# Building a Minibinder Against an Oxidized Purine Nucleoside Triphosphate Hydrolase

The target was an oxidized purine nucleoside triphosphate hydrolase from the Parcubacteria group.

Target sequence: MVQTIQSLCIQLKRRRCVETIRMTVCFPLTGTHIWLGKKKRSFGSGLWNGFGGRQKLGETIRETAKRESHEEAGIMLIRMKRVAVIRFVFRQTRIACEVHYHLSTQWRGVPVETEEMFPAIFEIDDIPYGTMWPADKLYLPVVLSGGLWVGTCIYSDPVKRRLIRLDLSETKRLPY

Starting binder, our first reference: MTEEEIREYFKENGISLKVKYDEETNEVTETVDFENREDLSDEKRLEHIEKASLLFQRVLKRR

Folding the sequences together gives this model.
Amino acid sequence: MVQTIQSLCIQLKRRRCVETIRMTVCFPLTGTHIWLGKKKRSFGSGLWNGFGGRQKLGETIRETAKRESHEEAGIMLIRMKRVAVIRFVFRQTRIACEVHYHLSTQWRGVPVETEEMFPAIFEIDDIPYGTMWPADKLYLPVVLSGGLWVGTCIYSDPVKRRLIRLDLSETKRLPY
Amino acid sequence: MTEEEIREYFKENGISLKVKYDEETNEVTETVDFENREDLSDEKRLEHIEKASLLFQRVLKRR
């Protein structure tokens, strides 16, 4: 099949992001409860999320998850499992976020408020999805149910956060 | 069956799950992937679909 130059440019534009940002998100779990933080500044401000952030040069994903959890909530992760990798694409911008999700069942300390996050504990059956990113009500329940997940999520933009598409697949092995 | 038992069932049977959403339909679709399982009878495929439906029904109630 031969694509026109215009058609190919549209496809490349839609599939090309100027920058892919690698990030981590960790959800500390205890019994039937989950710790979340309300983000106080920057990307996603005002929304509840797990603890995490952008990978620094020279860090592994595991090192990023530990560092960010310590910086944002003052906890030292001891036992964690990476359970999902989801690529978030914002249609309006040329930015993609590749998020590596972890669940942690063992850490030192109690989450405390920092400049970045206000932490609170929730029952897993009462997660505040209405004040989280729209896709969270779709991926977080299945991620918490077990298995390993990979996927892609398309939002309109980081301000209105309209969910356009989500594709999740269970996998036997996460990329990387 | 518990969620854990259903997930172990899928591991033992080599069955993968998918979750999709598209704003055009405004529907969440949960499906079972039978990739490389041409050996399964139709009866077995229906059994796997029924267990996947049970799992997703329980998981979705948390939303």

Every structure and every outcome here was computed by a structure prediction model, and none of it has been tested at the bench.

## The first helix, facing S145 and E170

The first round made two edits together, E3M + R7E, both on the binder's first helix. E3 sat near the target's S145 with only slight contact. R7 did more: it packed against the target's G146 and formed a salt bridge with the target's E170.

Carrying E3M + R7E, the binder was probably a much weaker binder than the reference. Neither new side chain was placed with any confidence. The likely reason is charge, since R7E set an acid facing the acidic E170, where the two should repel. But the edits came as a pair, so this round alone could not divide the blame. The starting design stayed the reference.

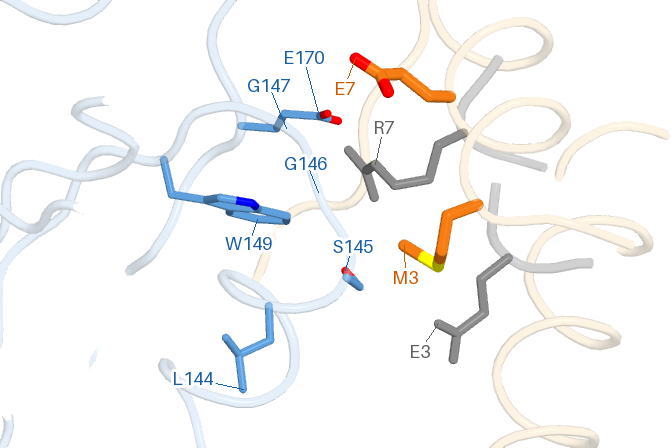
Close-up of E3M + R7E laid onto the earlier design's pose, with old side chains in gray, new ones in orange and target residues in blue, including S145, G146, W149 and E170. Only one of the repeated predictions is pictured each time, with dashes for its possible hydrogen bonds; the text follows the consensus of the predictions, so the two can differ.

The next round took position 3 by itself, with E3D. The old glutamate still had just that slight contact with the target's S145.

As for E3D, the binder ended up binding about as well as before, by prediction. D3 touched S145 as lightly as E3 had. Aspartate is a shorter side chain with the same negative charge, so little probably changed. The reference was kept.

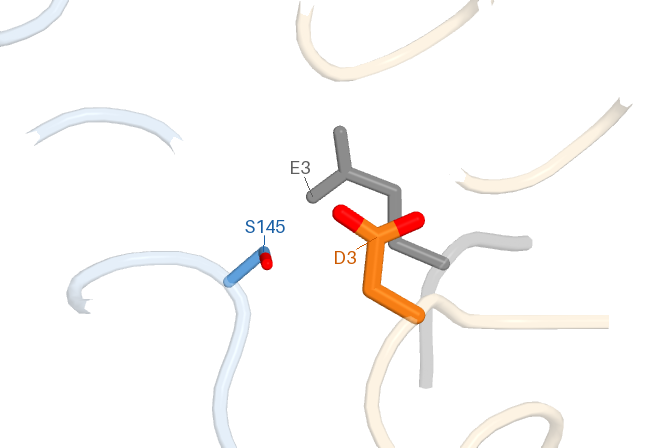
Close-up of E3D, with the target's S145.

## The two helices over S145 and P141

Now to the binder's second helix, and L55F. In the reference, L55 had no steady contact with the target.

We looked at L55F, and the predicted call was: enhances binding. F55 now packed against the target's S145. The larger aromatic side chain probably reached a surface that leucine had not. L55F was carried forward into a new reference.

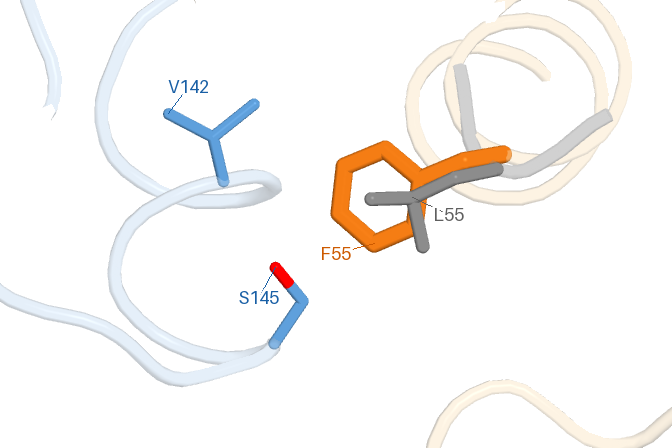
Close-up of L55F, with the target's V142 and S145.

Back on the first helix, the edit was R7Q. R7 was still holding its salt bridge with the target's E170.

Predicted binding verdict, R7Q in the binder: worsened, and by a wide margin. Q7 had no confidently modelled position. Glutamine is polar but carries no charge, so it could not replace the salt bridge, and that loss is the likely cause. This time R7 was edited alone, so the result belonged to that position. The reference, with L55F, did not change.

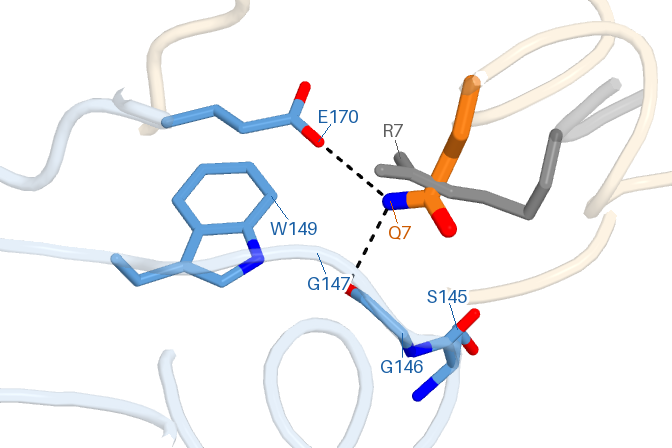
Close-up of R7Q, with the target's S145, G146, W149 and E170.

The following round stayed on that helix with F10I. F10 made no steady contact with the target.

Computed for F10I: tighter binding to the target. I10 itself only grazed the target's E170. The bigger changes were elsewhere: the binder's E3 gained a hydrogen bond to S145, and its F56 now packed on V142, while L17 lost one of its backbone hydrogen bonds to E170. The contacts at position 10 were too slight to explain the gain. Perhaps the smaller side chain let its neighbours settle better. F10I joined the reference.

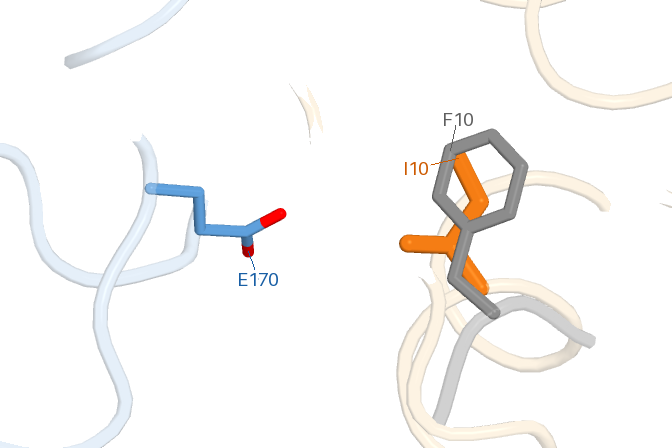
Close-up of F10I, with the target's E170.

Then came L60M, on the second helix. L60 packed against the target's P141.

Carrying L60M, the binder was probably a stronger binder than the reference. M60 packed on the same proline. Beyond it, the binder's V19 now packed on the target's L168, and R62 gained a hydrogen bond to S145. Methionine is just as greasy as leucine but more flexible, which may have suited this surface, although the contact at P141 looked much the same on paper. L60M was carried forward.

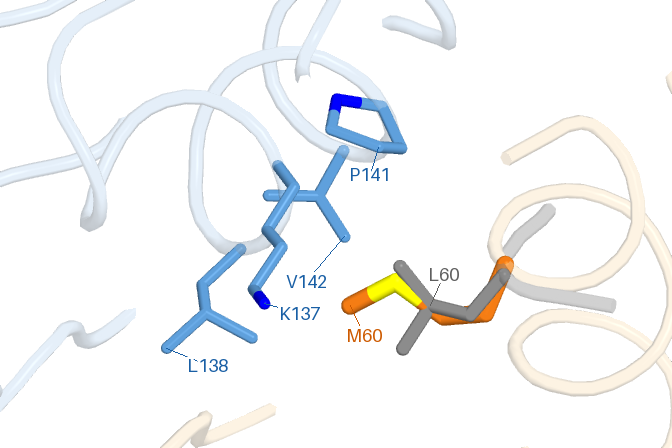
Close-up of L60M, with the target's K137, L138, P141 and V142.

## The loop after the first strand, and the end of the second helix

Here two edits came together again, E23A + R62G. E23, in the loop after the binder's first strand, packed on the target's R162 and I164, formed a salt bridge with R162, and paired backbone to backbone with I164. R62, near the end of the second helix, packed on the target's D125, formed a salt bridge with it, and hydrogen-bonded to S145.

As for E23A + R62G, the binder ended up binding about as well as the reference, by prediction. A23 kept the backbone pairing and the packing on I164 but lost R162. G62 made no steady contact, and the neighbouring R63 no longer packed on K137. Two salt bridges had gone at no overall predicted cost. Either they mattered little, or one edit made up for the other, and this round could not say which. The reference was left alone.

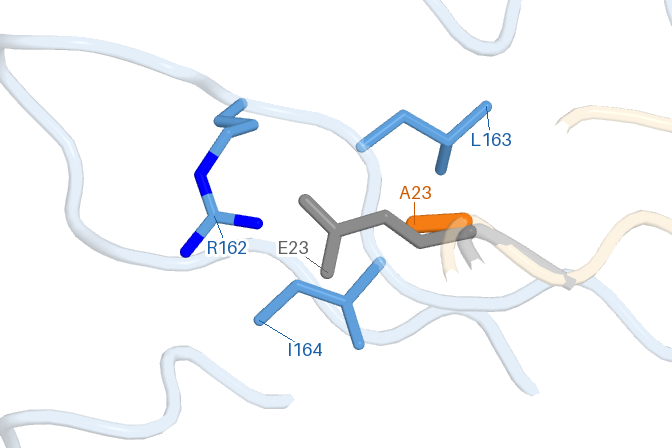
Close-up of E23A, with the target's R162, L163 and I164.

The next pair was L17V + R62G. L17, on the binder's first strand, packed on the target's W149 and E170 and paired backbone to backbone with E170. R62 had the same contacts as in the round before.

We looked at L17V + R62G, and the predicted call was: reduces binding, strongly. V17 kept W149 and the backbone pairing but no longer packed on E170, and G62 touched nothing steadily. The binder's R7 gained hydrogen bonds to S145 and to the backbone of G146, and its E35 gained a salt bridge with K172, but V19 lost its packing on L168 and F56 its packing on V142. Valine is smaller than leucine and may have covered less of the target, though with two edits in play that remained a suspicion. The reference held.

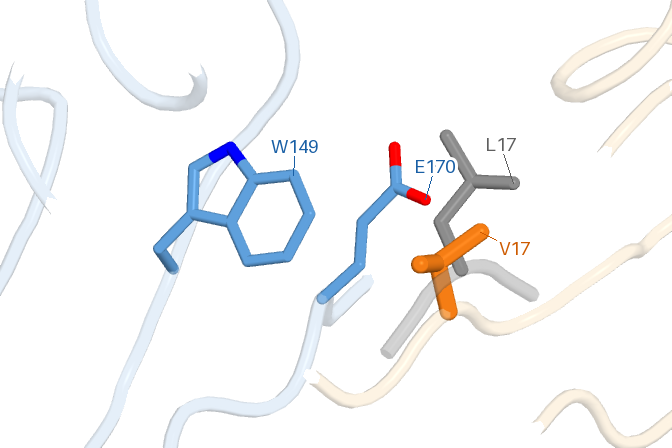
Close-up of L17V, with the target's W149 and E170.

## Along the second helix

Position 55 returned, this time as F55K. F55 was packed against the target's S145.

Predicted binding verdict, F55K in the binder: worsened, and badly. K55 did find partners, a hydrogen bond to the backbone of G146 and a salt bridge with E170. But the whole pose shifted. The binder's M1 picked up new contacts with the target's R87, E98 and P175, while V19, F56 and V59 lost their packing on L168, V142 and S145. A charged side chain had replaced a greasy aromatic one, and its new polar contacts probably did not repay the lost packing. The reference kept F55.

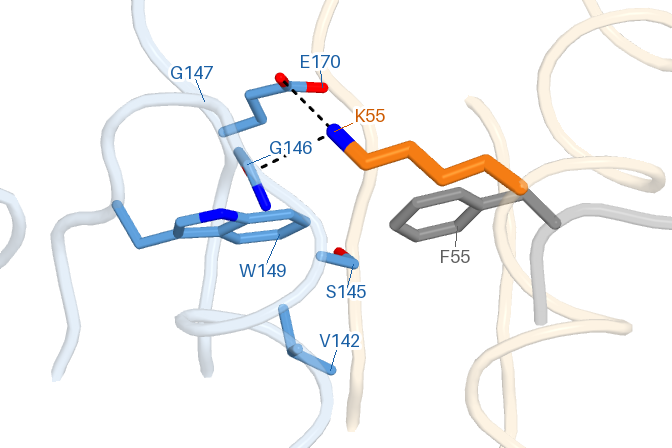
Close-up of F55K, with the target's V142, S145, G146, W149 and E170.

Further up the same helix, the edit was K51Y. K51 made no steady contact with the target.

Computed for K51Y: weaker binding to the target. Y51 made no steady contact either. The binder's E35 gained a salt bridge with K172, while V19 and F56 again lost their packing on L168 and V142. Nothing at position 51 itself explained the drop. A bulky ring there may have disturbed the binder's own packing, but that is only a guess. K51 stayed in the reference.

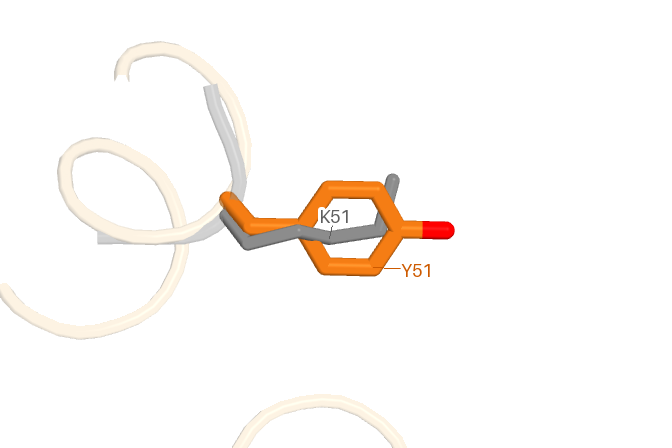
Close-up of K51Y, with no target residue close enough to be drawn.

## The first strand and its loop

On the first strand, the edit was K20S. K20 had only slight contact with the target's L166 and D167.

Carrying K20S, the binder was probably no different a binder from the reference. S20 brushed the same two residues just as lightly. With so little contact at stake, losing the lysine's length and charge seemed to matter little. The reference was unchanged.

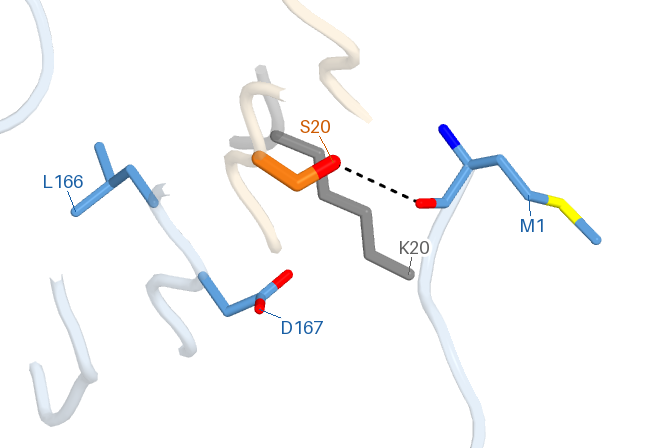
Close-up of K20S, with the target's M1, L166 and D167.

E23A then came back with a new partner, as E23A + E27K. E23 still had its salt bridge with the target's R162, its packing on R162 and I164, and its backbone pairing with I164. E27, on the second strand, touched nothing steadily.

As for E23A + E27K, the binder ended up binding better, by prediction. A23 again kept I164 and gave up R162, and K27 made no steady contact. The binder's R7 gained a hydrogen bond to the backbone of G146. These contacts did not really explain the gain, and the two edits could not be separated. Both were carried forward.

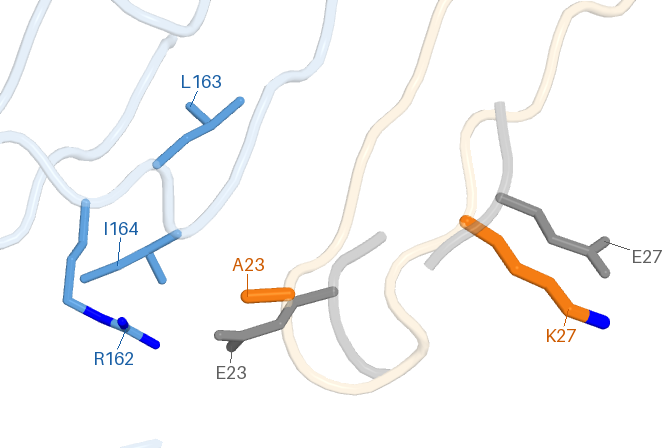
Close-up of E23A + E27K, with the target's R162, L163 and I164.

L17V now had a round to itself. L17 was packed on the target's W149 and E170 and paired with E170 through the backbone.

We looked at L17V, and the predicted call was: reduces binding. V17 kept every one of those contacts, at least in kind. What went missing lay nearby: the hydrogen bonds from the binder's E3 and R62 to S145, and V19's packing on L168. The shorter valine probably filled the space less well and left its neighbours less settled. L17 stayed in the reference.

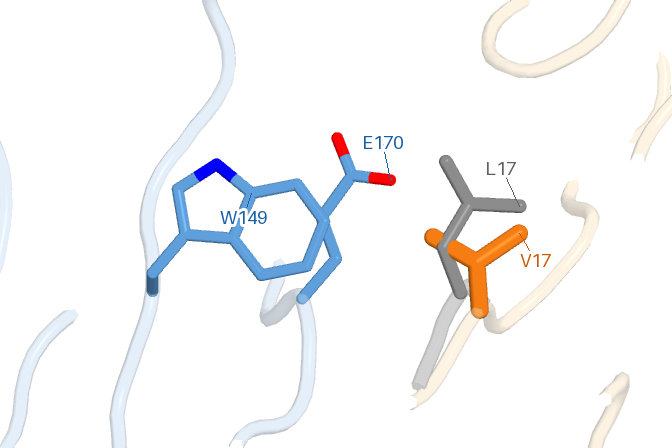
Close-up of L17V, with the target's W149 and E170.

## Position 55 and the first strand again

The next edit was F55Q. F55 packed on the target's S145, as before.

Predicted binding verdict, F55Q in the binder: worsened, by a large margin. Q55 packed on both S145 and W149, yet the pose shifted. The binder's M1 moved into contact with R87, E98 and P175, and the hydrogen bonds to S145 and G146 from E3 and R7 were lost. Glutamine is polar and has no aromatic ring, so it was probably a poor stand-in for phenylalanine. The reference did not move.

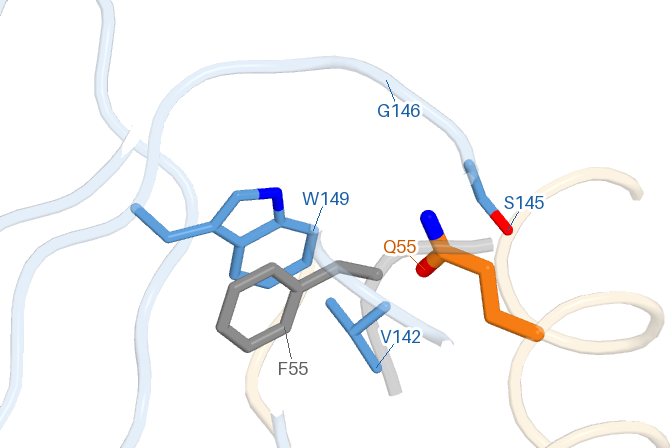
Close-up of F55Q, the old binder laid onto the new pose, with the target's V142, S145, G146 and W149.

K20S was then tried again, on the newer reference. Here K20 packed on the target's D167.

Computed for K20S: unaltered binding to the target. S20 touched L166 and D167 only lightly. The binder's D22 gained a salt bridge with R165, and K18 lost a hydrogen bond to S169. The small gain and the small loss may simply have cancelled. The reference stood.

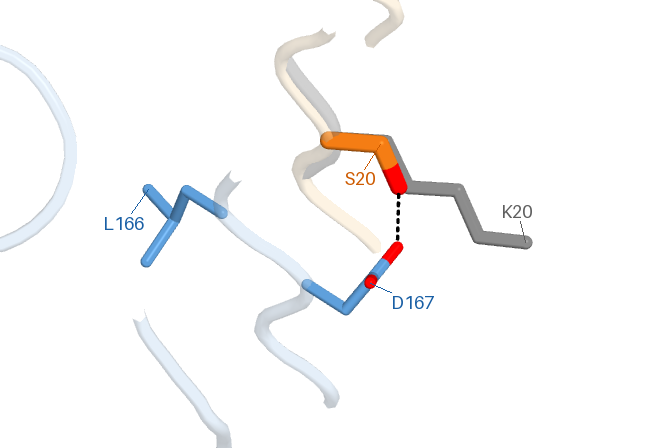
Close-up of K20S, with the target's L166 and D167.

Next door was V19I. V19 packed on the target's L168 and paired with it backbone to backbone.

Carrying V19I, the binder was probably no different a binder from the reference. I19 kept both contacts and added packing on V142, while K18 again lost its hydrogen bond to S169. Isoleucine is only slightly larger than valine and just as greasy, so the similar result is unsurprising. The reference stayed as it was.

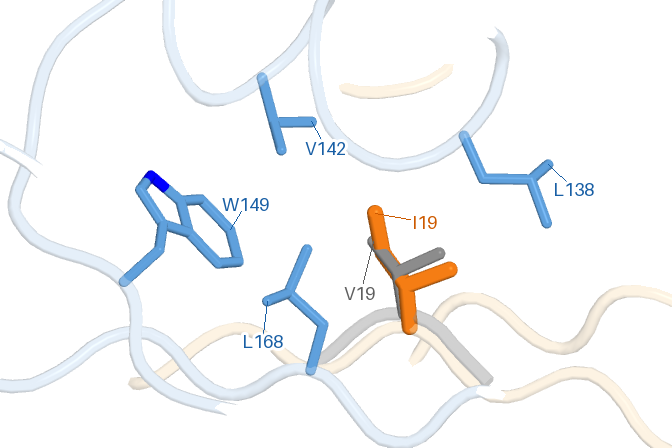
Close-up of V19I, with the target's L138, V142, W149 and L168.

## The final complex

The best design overall was therefore the reference set by E23A + E27K, which also carried L55F, F10I and L60M. It was predicted to bind far better than the starting design.

Final binder sequence: MTEEEIREYIKENGISLKVKYDAETNKVTETVDFENREDLSDEKRLEHIEKASLFFQRVMKRR

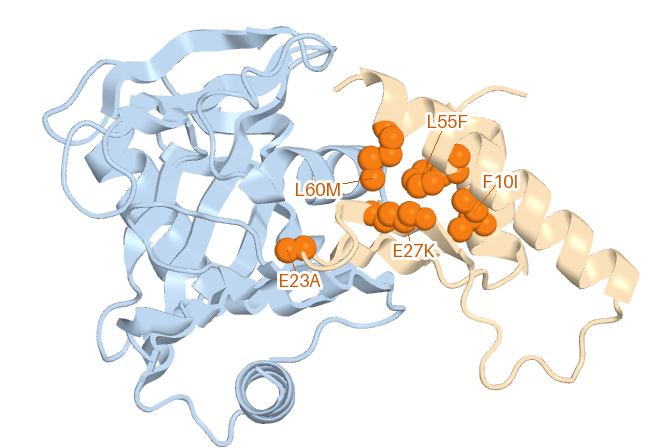
The whole final complex, with the target in pale blue, the binder in pale orange, and the side chains that differ from the start as orange spheres.

## What this target wants from a binder

The predictions favored a positive charge at binder position 7, where arginine meets the target's E170. Glutamine alone cost a great deal there, and so did glutamate, though that came paired with E3M. At position 55, beside S145, they favored a phenylalanine. Leucine was weaker, and lysine and glutamine were far weaker even though both found contacts of their own. New polar contacts are no substitute for a good greasy fit.

On the first strand, the binder pairs its backbone with the target's I164, L166, L168 and E170. Leucine was favored over valine at position 17, against W149, while valine and isoleucine did equally well at 19. Position 60, on P141, favored methionine over leucine.

Some positions were forgiving. Glutamate or aspartate served at 3, and lysine or serine at 20. Others keep their doubt. Alanine at 23 was tolerated in one pair and part of a gain in another, but was never tried alone. Glycine at 62 was also only ever tested in company.

Finally, residues that barely touch the target can still matter: isoleucine was favored over phenylalanine at 10, and tyrosine at 51 was best avoided. For this target, the predictions favor keeping the arginine, the phenylalanine and the paired strand, and experimenting around them.